User: The target is a DUF1330 domain-containing protein from Rhodobacterales: MIYAYAKLTVTNPEALAAYRDKAGEALARHGGKVEQASGAALAIDGTPDMPDVAAILSFPDKDSALGWINDPSLADIHALRRNAGGSDIVLLT

The starting design is an 84-residue minibinder: SLSPAEKEMFAAYARETARRSVEKVGIPGAITENELRQDLDTIIMLLRKIGDLEMAQAVLRDVERAGSFEEAARIIRRYHRRLQ

Modelled complex:
């Protein structure tokens, strides 16, 4: 089991909502899951570049996570997430 | 920093999220507790985005104390009214 941190920024909340409707199933195609998400992330140390929405994702392994992000059948879903504002995802290898 | 037009767009979306959520609460089976909590989380995010940190914190505090669908439904109805 491997984890990723997703930092989302939002300029188009309708696009974010549309992505949220699709995200779980898209992750599940690669054994992924949203473990936790929050619109109210709290800085507890330093001065981080704060998300509008933060999420913790899980995948069975690194190849599953790379398969998810690189799956051409999911390209429109990934574009929807990116077009909602900004999307930065770090896999914890 | 957000323009006045961007702030109004986010505020309008927060009001509409609350309105649709309250409507579904009134229809048996139309919304689950998890979906209602996601709508409240969206409202918190939008309030933070527009800089209404006092109301965002009030909603968050109420949600953290809510232990049931019925309590979350009271919260969404309260903030639907306040967002008008």
């Amino acid at each position: 089991m491997i984890y990723a941190y997703a930092k989302l920024t939002v300029t188009n909340p309708e696009a974010l909502a549309a992505y949220r409707d699709k995200a779980g199933e898209a992750l599940a195609r690669h054994g992924g899951k949203v473990e936790q998400a929050s619109g109210a992330a709290l800085a507890i140390d330093g001065t981080p570049d704060m998300p509008d929405v933060a999420a913790i994702l899980s995948f069975p392994d690194k190849d599953s996570a790379l398969g998810w992000i690189n799956d051409p059948s999911l390209a429109d879903i990934h574009a929807l997430r990116r077009n909602a504002g900004g999307s930065d995802i770090v896999l914890l290898t | 920093s957000l323009s006045p037009a961007e702030k109004e767009m986010f505020a309008a979306y927060a009001r509409e999220t609350a309105r649709r959520s309250v409507e579904k609460v009134g229809i048996p089976g139309a919304i689950t507790e998890n979906e209602l909590r996601q709508d409240l989380d969206t409202i918190i995010m939008l309030l933070r985005k527009i800089g209404d940190l006092e109301m965002a914190q009030a909603v968050l505090r109420d949600v953290e104390r809510a232990g049931s669908f019925e309590e979350a439904a009271r919260i969404i109805r309260r903030y639907h009214r306040r967002l008008q």

How does it sit on the target?

Expert: Binder helix 1 lays Met9, Phe10 and Tyr13 around target Pro13. On helix 2, Asp41 and Thr42 make polar contacts with target Arg20, Met45 nestles among target Val10, Gly39, Asp52 and Val53, and Lys49 pairs with that same Asp52. Binder Ile44, Arg48 and, from helix 3, Leu60 meet target loop residue Ala40. All structures and outcomes here are computed predictions, not laboratory measurements.

User: In the first round, would D41Y+I44V make a stronger or a weaker candidate?

Expert: Much weaker, by prediction. Binder Asp41's salt bridge to target Arg20 and hydrogen bond to the Gly39 backbone disappear, leaving the tyrosine against target Ser38 and Ala40. The shorter binder Val44 only grazes Ala40. Either edit could be responsible, and the start remains the working design.

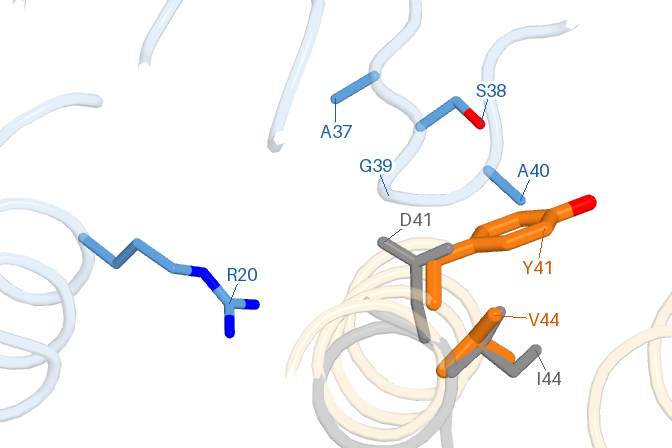
D41Y+I44V, with old side chains gray, new ones orange, and target Arg20 and Ala37 through Ala40 blue. Throughout, dashed lines are the polar contacts of just the one model drawn; the description keeps to bonds found in a majority of the models.

User: How does D41Q stack up against the working design?

Expert: Far ahead in predicted binding, so it is carried forward. Glutamine gives up the salt bridge but keeps the hydrogen bond to target Gly39 and touches Ala37 as well as Ser38. Elsewhere, binder Arg20 now pairs with target Asp21, and binder Asn34 bonds to the target Val34 backbone. A longer, neutral polar side chain may let the helices settle better.

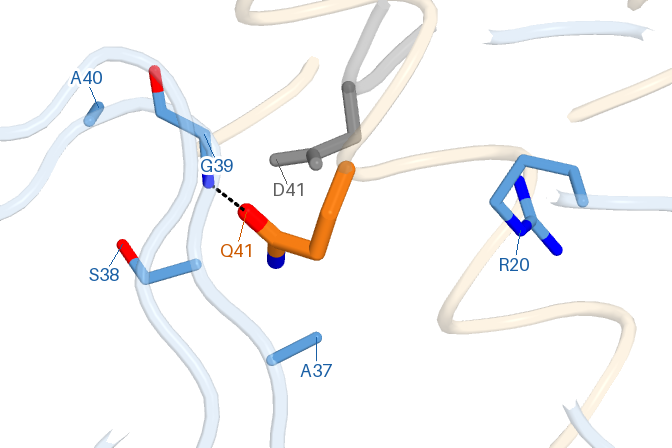
D41Q beside target Arg20, Ala37, Ser38, Gly39 and Ala40.

User: If M9I+T42F were adopted, would it be worth keeping?

Expert: Yes, predicted binding improves, and both edits join the working design. Binder position 42 trades a hydrogen bond with target Arg20 for a ring lying across Leu16, Ala17 and Arg20 of the target helix. Binder Ile9 has less contact with target Pro13 than methionine had. Covering nonpolar surface with the ring is a plausible explanation, though neither edit is tested alone.

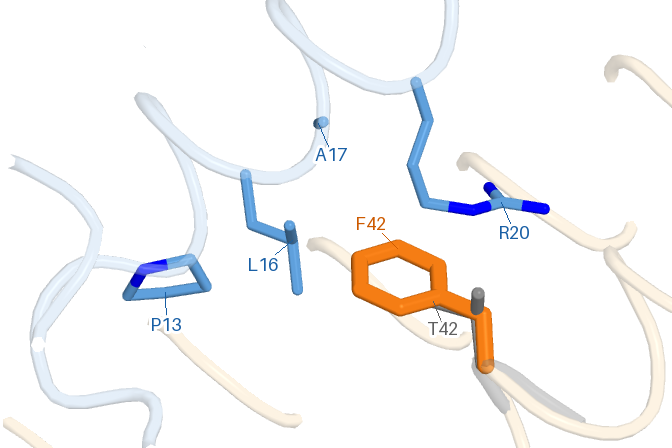
T42F with target Pro13, Leu16, Ala17 and Arg20.

User: Would R48L help or hurt the interaction?

Expert: Neither, really, as modelled, so binder Arg48 stays. Both side chains rest against target Ala40, which suggests that this contact needs no positive charge.

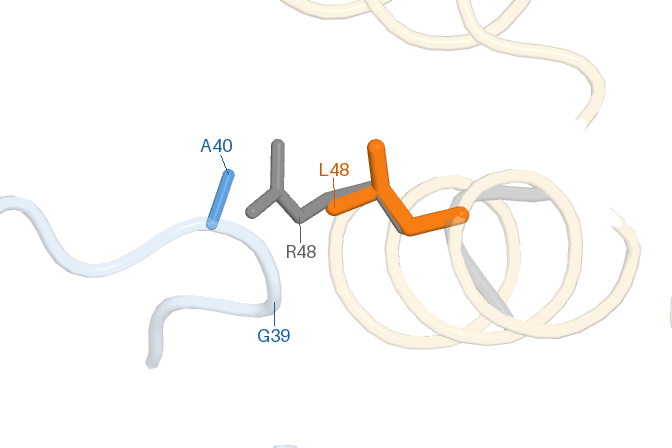
R48L near target Gly39 and Ala40.

User: Is R20E bad news for binding?

Expert: No, the prediction is neutral, and the edit is left out. Binder Arg20, on helix 1, forms a salt bridge with target Asp21, while glutamate finds no lasting partner. The bridge appears dispensable in this design.

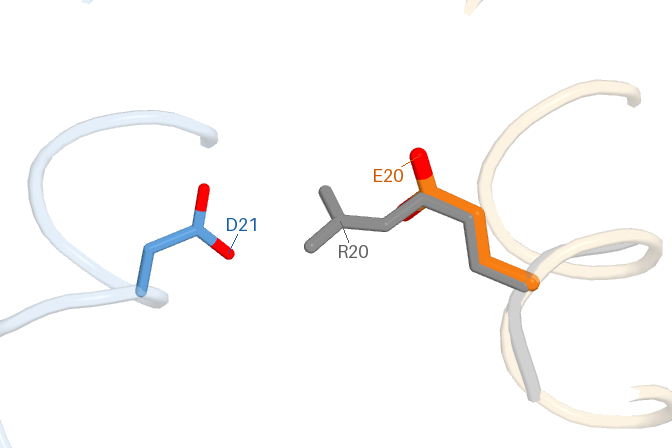
Binder edit R20E with target Asp21.

User: Would N34M+F42D be a stronger or a weaker candidate?

Expert: Far weaker, the prediction says. Binder Met34 loses asparagine's hydrogen bond to the target Val34 backbone. Binder Asp42 gains a salt bridge to target Arg20 but leaves Leu16 and Ala17, and binder Gln38 loses its hold too. The new charge pair apparently cannot cover these losses, though the blame cannot be divided between the edits.

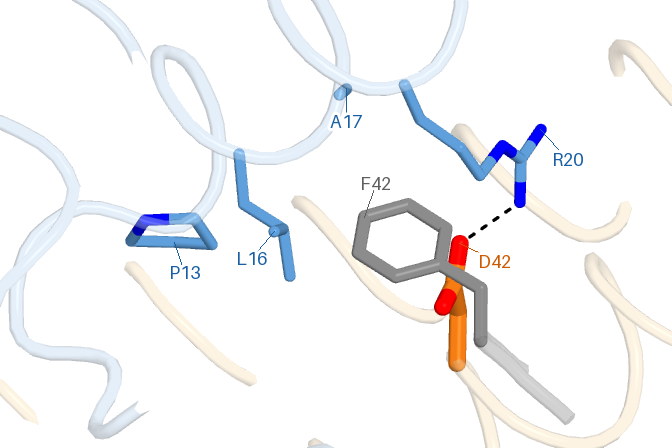
F42D with target Pro13, Leu16, Ala17 and Arg20.

User: How does L60K compare with the working design?

Expert: Roughly level in predicted binding, so it is not adopted. Binder Leu60 now only brushes target Ala40, whereas lysine reaches it and hydrogen-bonds to its backbone. The added contact brings no evident benefit.

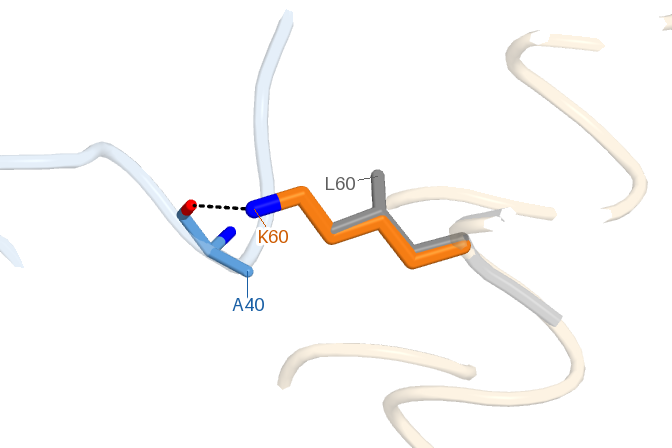
L60K next to target Ala40.

User: Would Q41M be worth keeping?

Expert: No, predicted binding declines. Methionine at binder position 41 still touches target Ala37 and Ser38, but cannot replace glutamine's hydrogen bond to the Gly39 backbone. Since the side chains are similar in size, this points to the value of the polar amide.

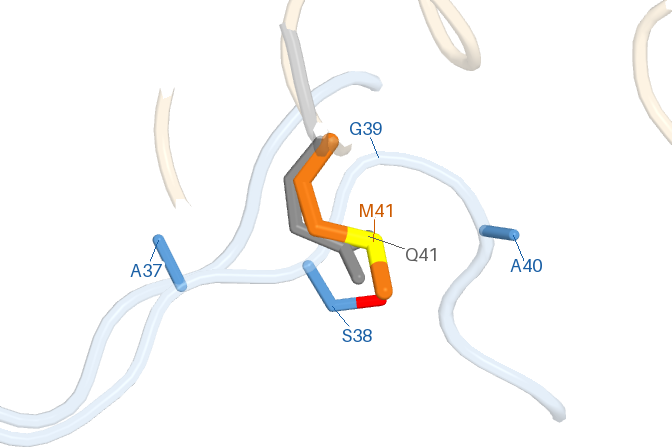
Q41M beside target Ala37, Ser38, Gly39 and Ala40.

User: Would M45Y help or hurt?

Expert: Hurt, according to the prediction. Tyrosine keeps binder Met45's contacts with target Val10, Gly39 and Asp52 and adds Val53. However, binder Lys49 loses its hydrogen bond to the Val10 backbone, and binder Phe10 and Ile44 part from target Thr11 and Gly39, respectively. The rigid ring may prop the interface open where flexible methionine fits.

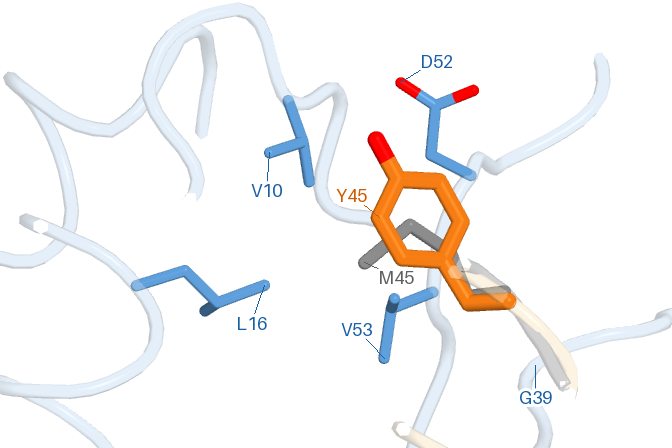
M45Y among target Val10, Leu16, Gly39, Asp52 and Val53.

User: Does Y13H spell trouble for binding?

Expert: No, little change is expected, and the working design stays as it is. Like binder Tyr13, histidine lies against target Pro13 and Glu14. It misses Ala17, a contact that seems optional.

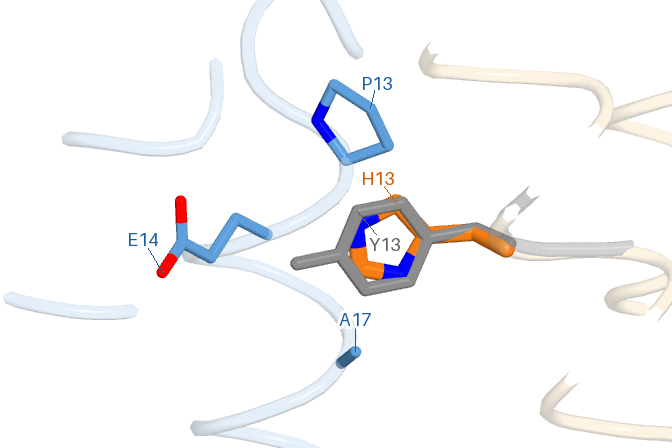
Y13H with target Pro13, Glu14 and Ala17.

User: Is Q38D+F42Y a stronger or a weaker candidate?

Expert: Weaker, as computed. Binder Gln38 leans on target Val34 and bonds through its backbone to target Arg20, while aspartate only skims them. Binder Tyr42 keeps phenylalanine's contacts with target Leu16 and Arg20 but loses Ala17. The shorter acid, the added hydroxyl or both could be at fault.

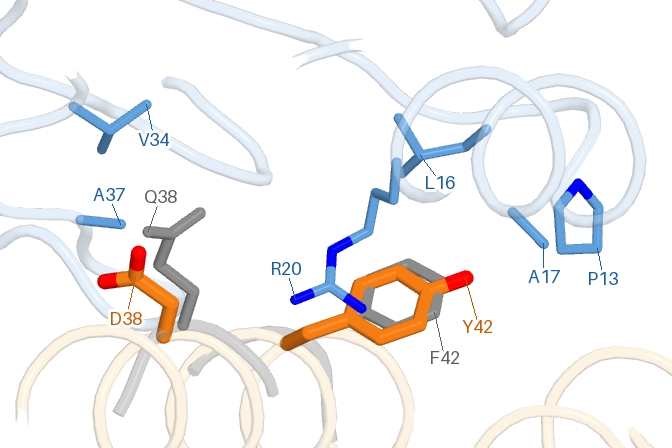
Q38D+F42Y with target Leu16, Ala17, Arg20, Val34 and Ala37.

User: How does R20E+Q41M stack up?

Expert: Far behind the working design in the prediction. The binder loses its salt bridge to target Asp21, its hydrogen bond to Gly39 and its contact with Ala37. The drop exceeds that for Q41M alone, although R20E alone is neutral. Perhaps binder Arg20 matters more once the grip at position 41 loosens.

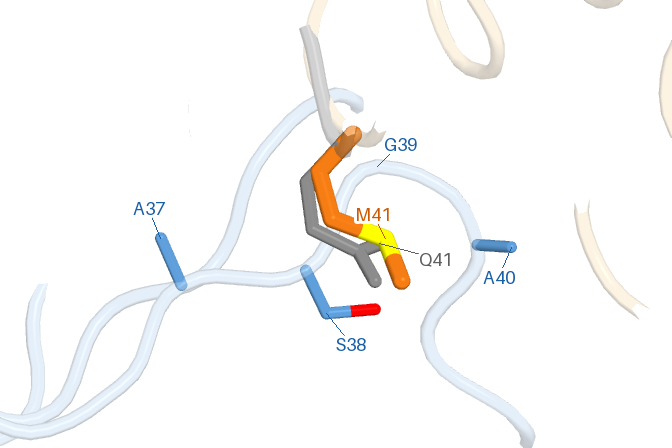
Q41M near target Ala37 through Ala40.

User: If R20K were adopted, would it be worth keeping?

Expert: Not especially; predicted binding barely changes. Lysine retains binder Arg20's charge but makes no steady bridge to target Asp21, again suggesting that this pairing can be spared.

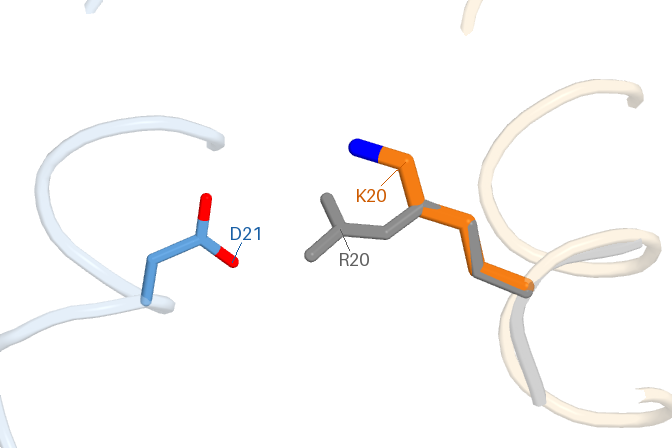
Binder edit R20K with target Asp21.

User: Would R20G help or hurt?

Expert: It is predicted to hurt badly, and the binder can no longer be placed reliably on the target. Losing the bridge to target Asp21 cannot explain that, because glutamate and lysine lose it harmlessly. Glycine makes a backbone more flexible, so it may destabilize binder helix 1.

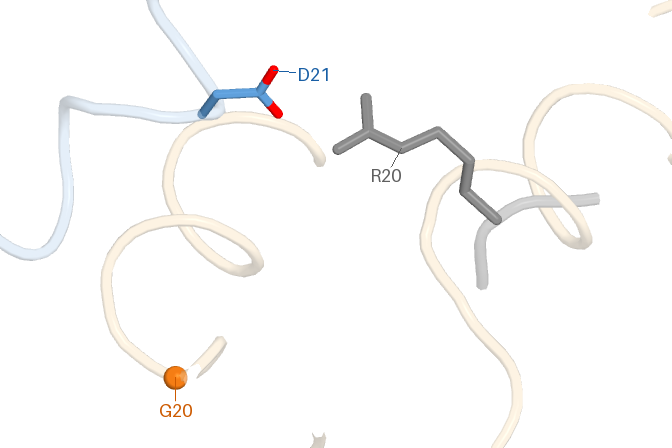
R20G laid onto the earlier design's pose, with target Asp21.

User: Is F42W+L60Y bad news for binding?

Expert: Yes, predicted binding suffers greatly. Binder Trp42 touches target Leu16 and Arg20 but loses phenylalanine's contact with Ala17, and binder Gln38 loses its bond to that arginine. Binder Tyr60 meets target Ala40 more fully than leucine does. Tryptophan may be too bulky here, but this round cannot separate the edits.

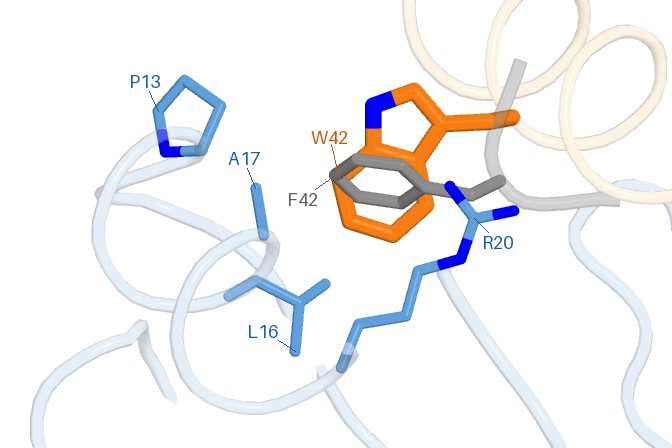
F42W with target Pro13, Leu16, Ala17 and Arg20.

User: Would Y13V be a stronger or a weaker candidate?

Expert: Stronger, the prediction suggests, and it enters the working design. Valine keeps tyrosine's contacts with target Pro13 and Glu14 and gives up Ala17, while binder Ile9 now settles against Pro13 and Glu14 too. A compact nonpolar side chain may let helix 1 fit more closely than the tyrosine or histidine ring allows.

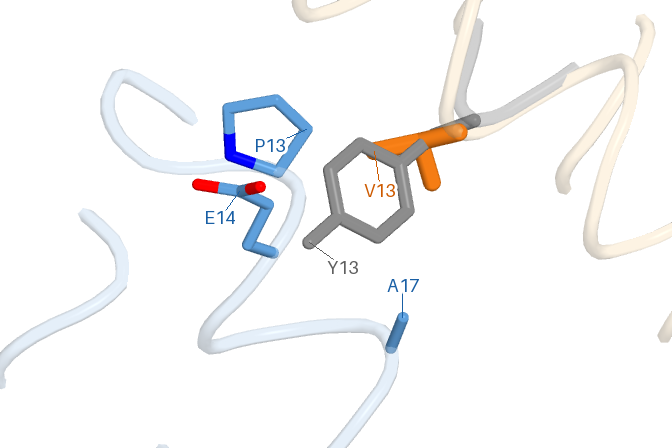
Y13V with target Pro13, Glu14 and Ala17.

User: How does V59L compare with the working design?

Expert: About level, as modelled, so binder Val59 stays. Neither valine nor leucine at this helix 3 position makes lasting contact with the target. Binder Asn34 gains a hydrogen bond to the target Glu35 backbone, without apparent benefit.

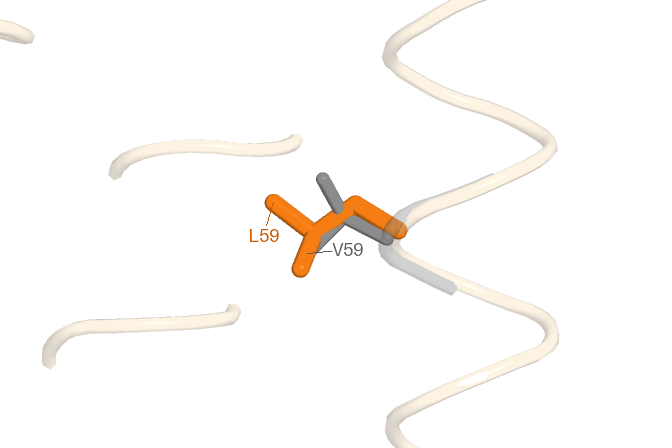
V59L, with no target residue close enough to be drawn.

User: Which design ranks best overall?

Expert: The one carrying M9I+Y13V+D41Q+T42F, which has a confidently modelled interface and far better predicted binding than the start: SLSPAEKEIFAAVARETARRSVEKVGIPGAITENELRQDLQFIIMLLRKIGDLEMAQAVLRDVERAGSFEEAARIIRRYHRRLQ

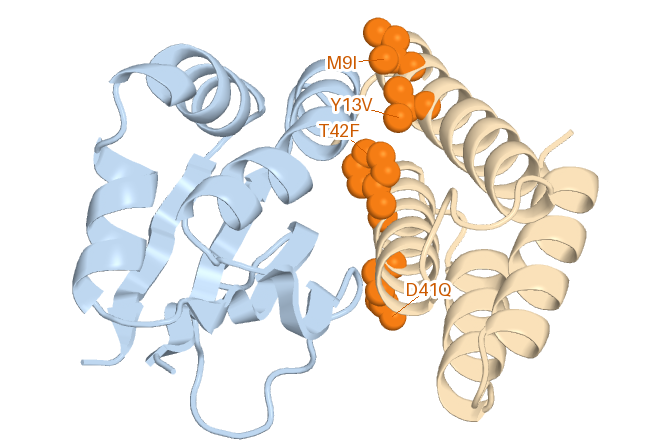
The whole final complex, with the target pale blue, the binder pale orange and side chains that differ from the start as orange spheres.

User: What does this target want from a binder?

Expert: The predictions favor an interface centered on binder helix 2. Position 41 does best with glutamine, which follows target Ala37 and Ser38 and hydrogen-bonds to the Gly39 backbone. Position 45 prefers flexible methionine to tyrosine, with binder Lys49 nearby holding target Val10 and Asp52. Phenylalanine at binder position 42 covers target Leu16, Ala17 and Arg20, while binder Asn34 and Gln38 engage the strand at target Val34, though the evidence for these three comes from paired edits.

On binder helix 1, the predictions favor compact valine at 13, joining Ile9 and Phe10 in a nonpolar patch around target Pro13, and a helix-friendly residue at 20. Binder positions 48, 59 and 60 tolerate the single edits tried, without gaining from them.

They disfavor glycine at binder position 20, losing the hydrogen bond at 41, a bulky ring at 45 and, less certainly, aspartate, tyrosine or tryptophan at 42. Extra contacts alone do not ensure better predicted binding, so judge each side chain also by whether its neighbors stay in place.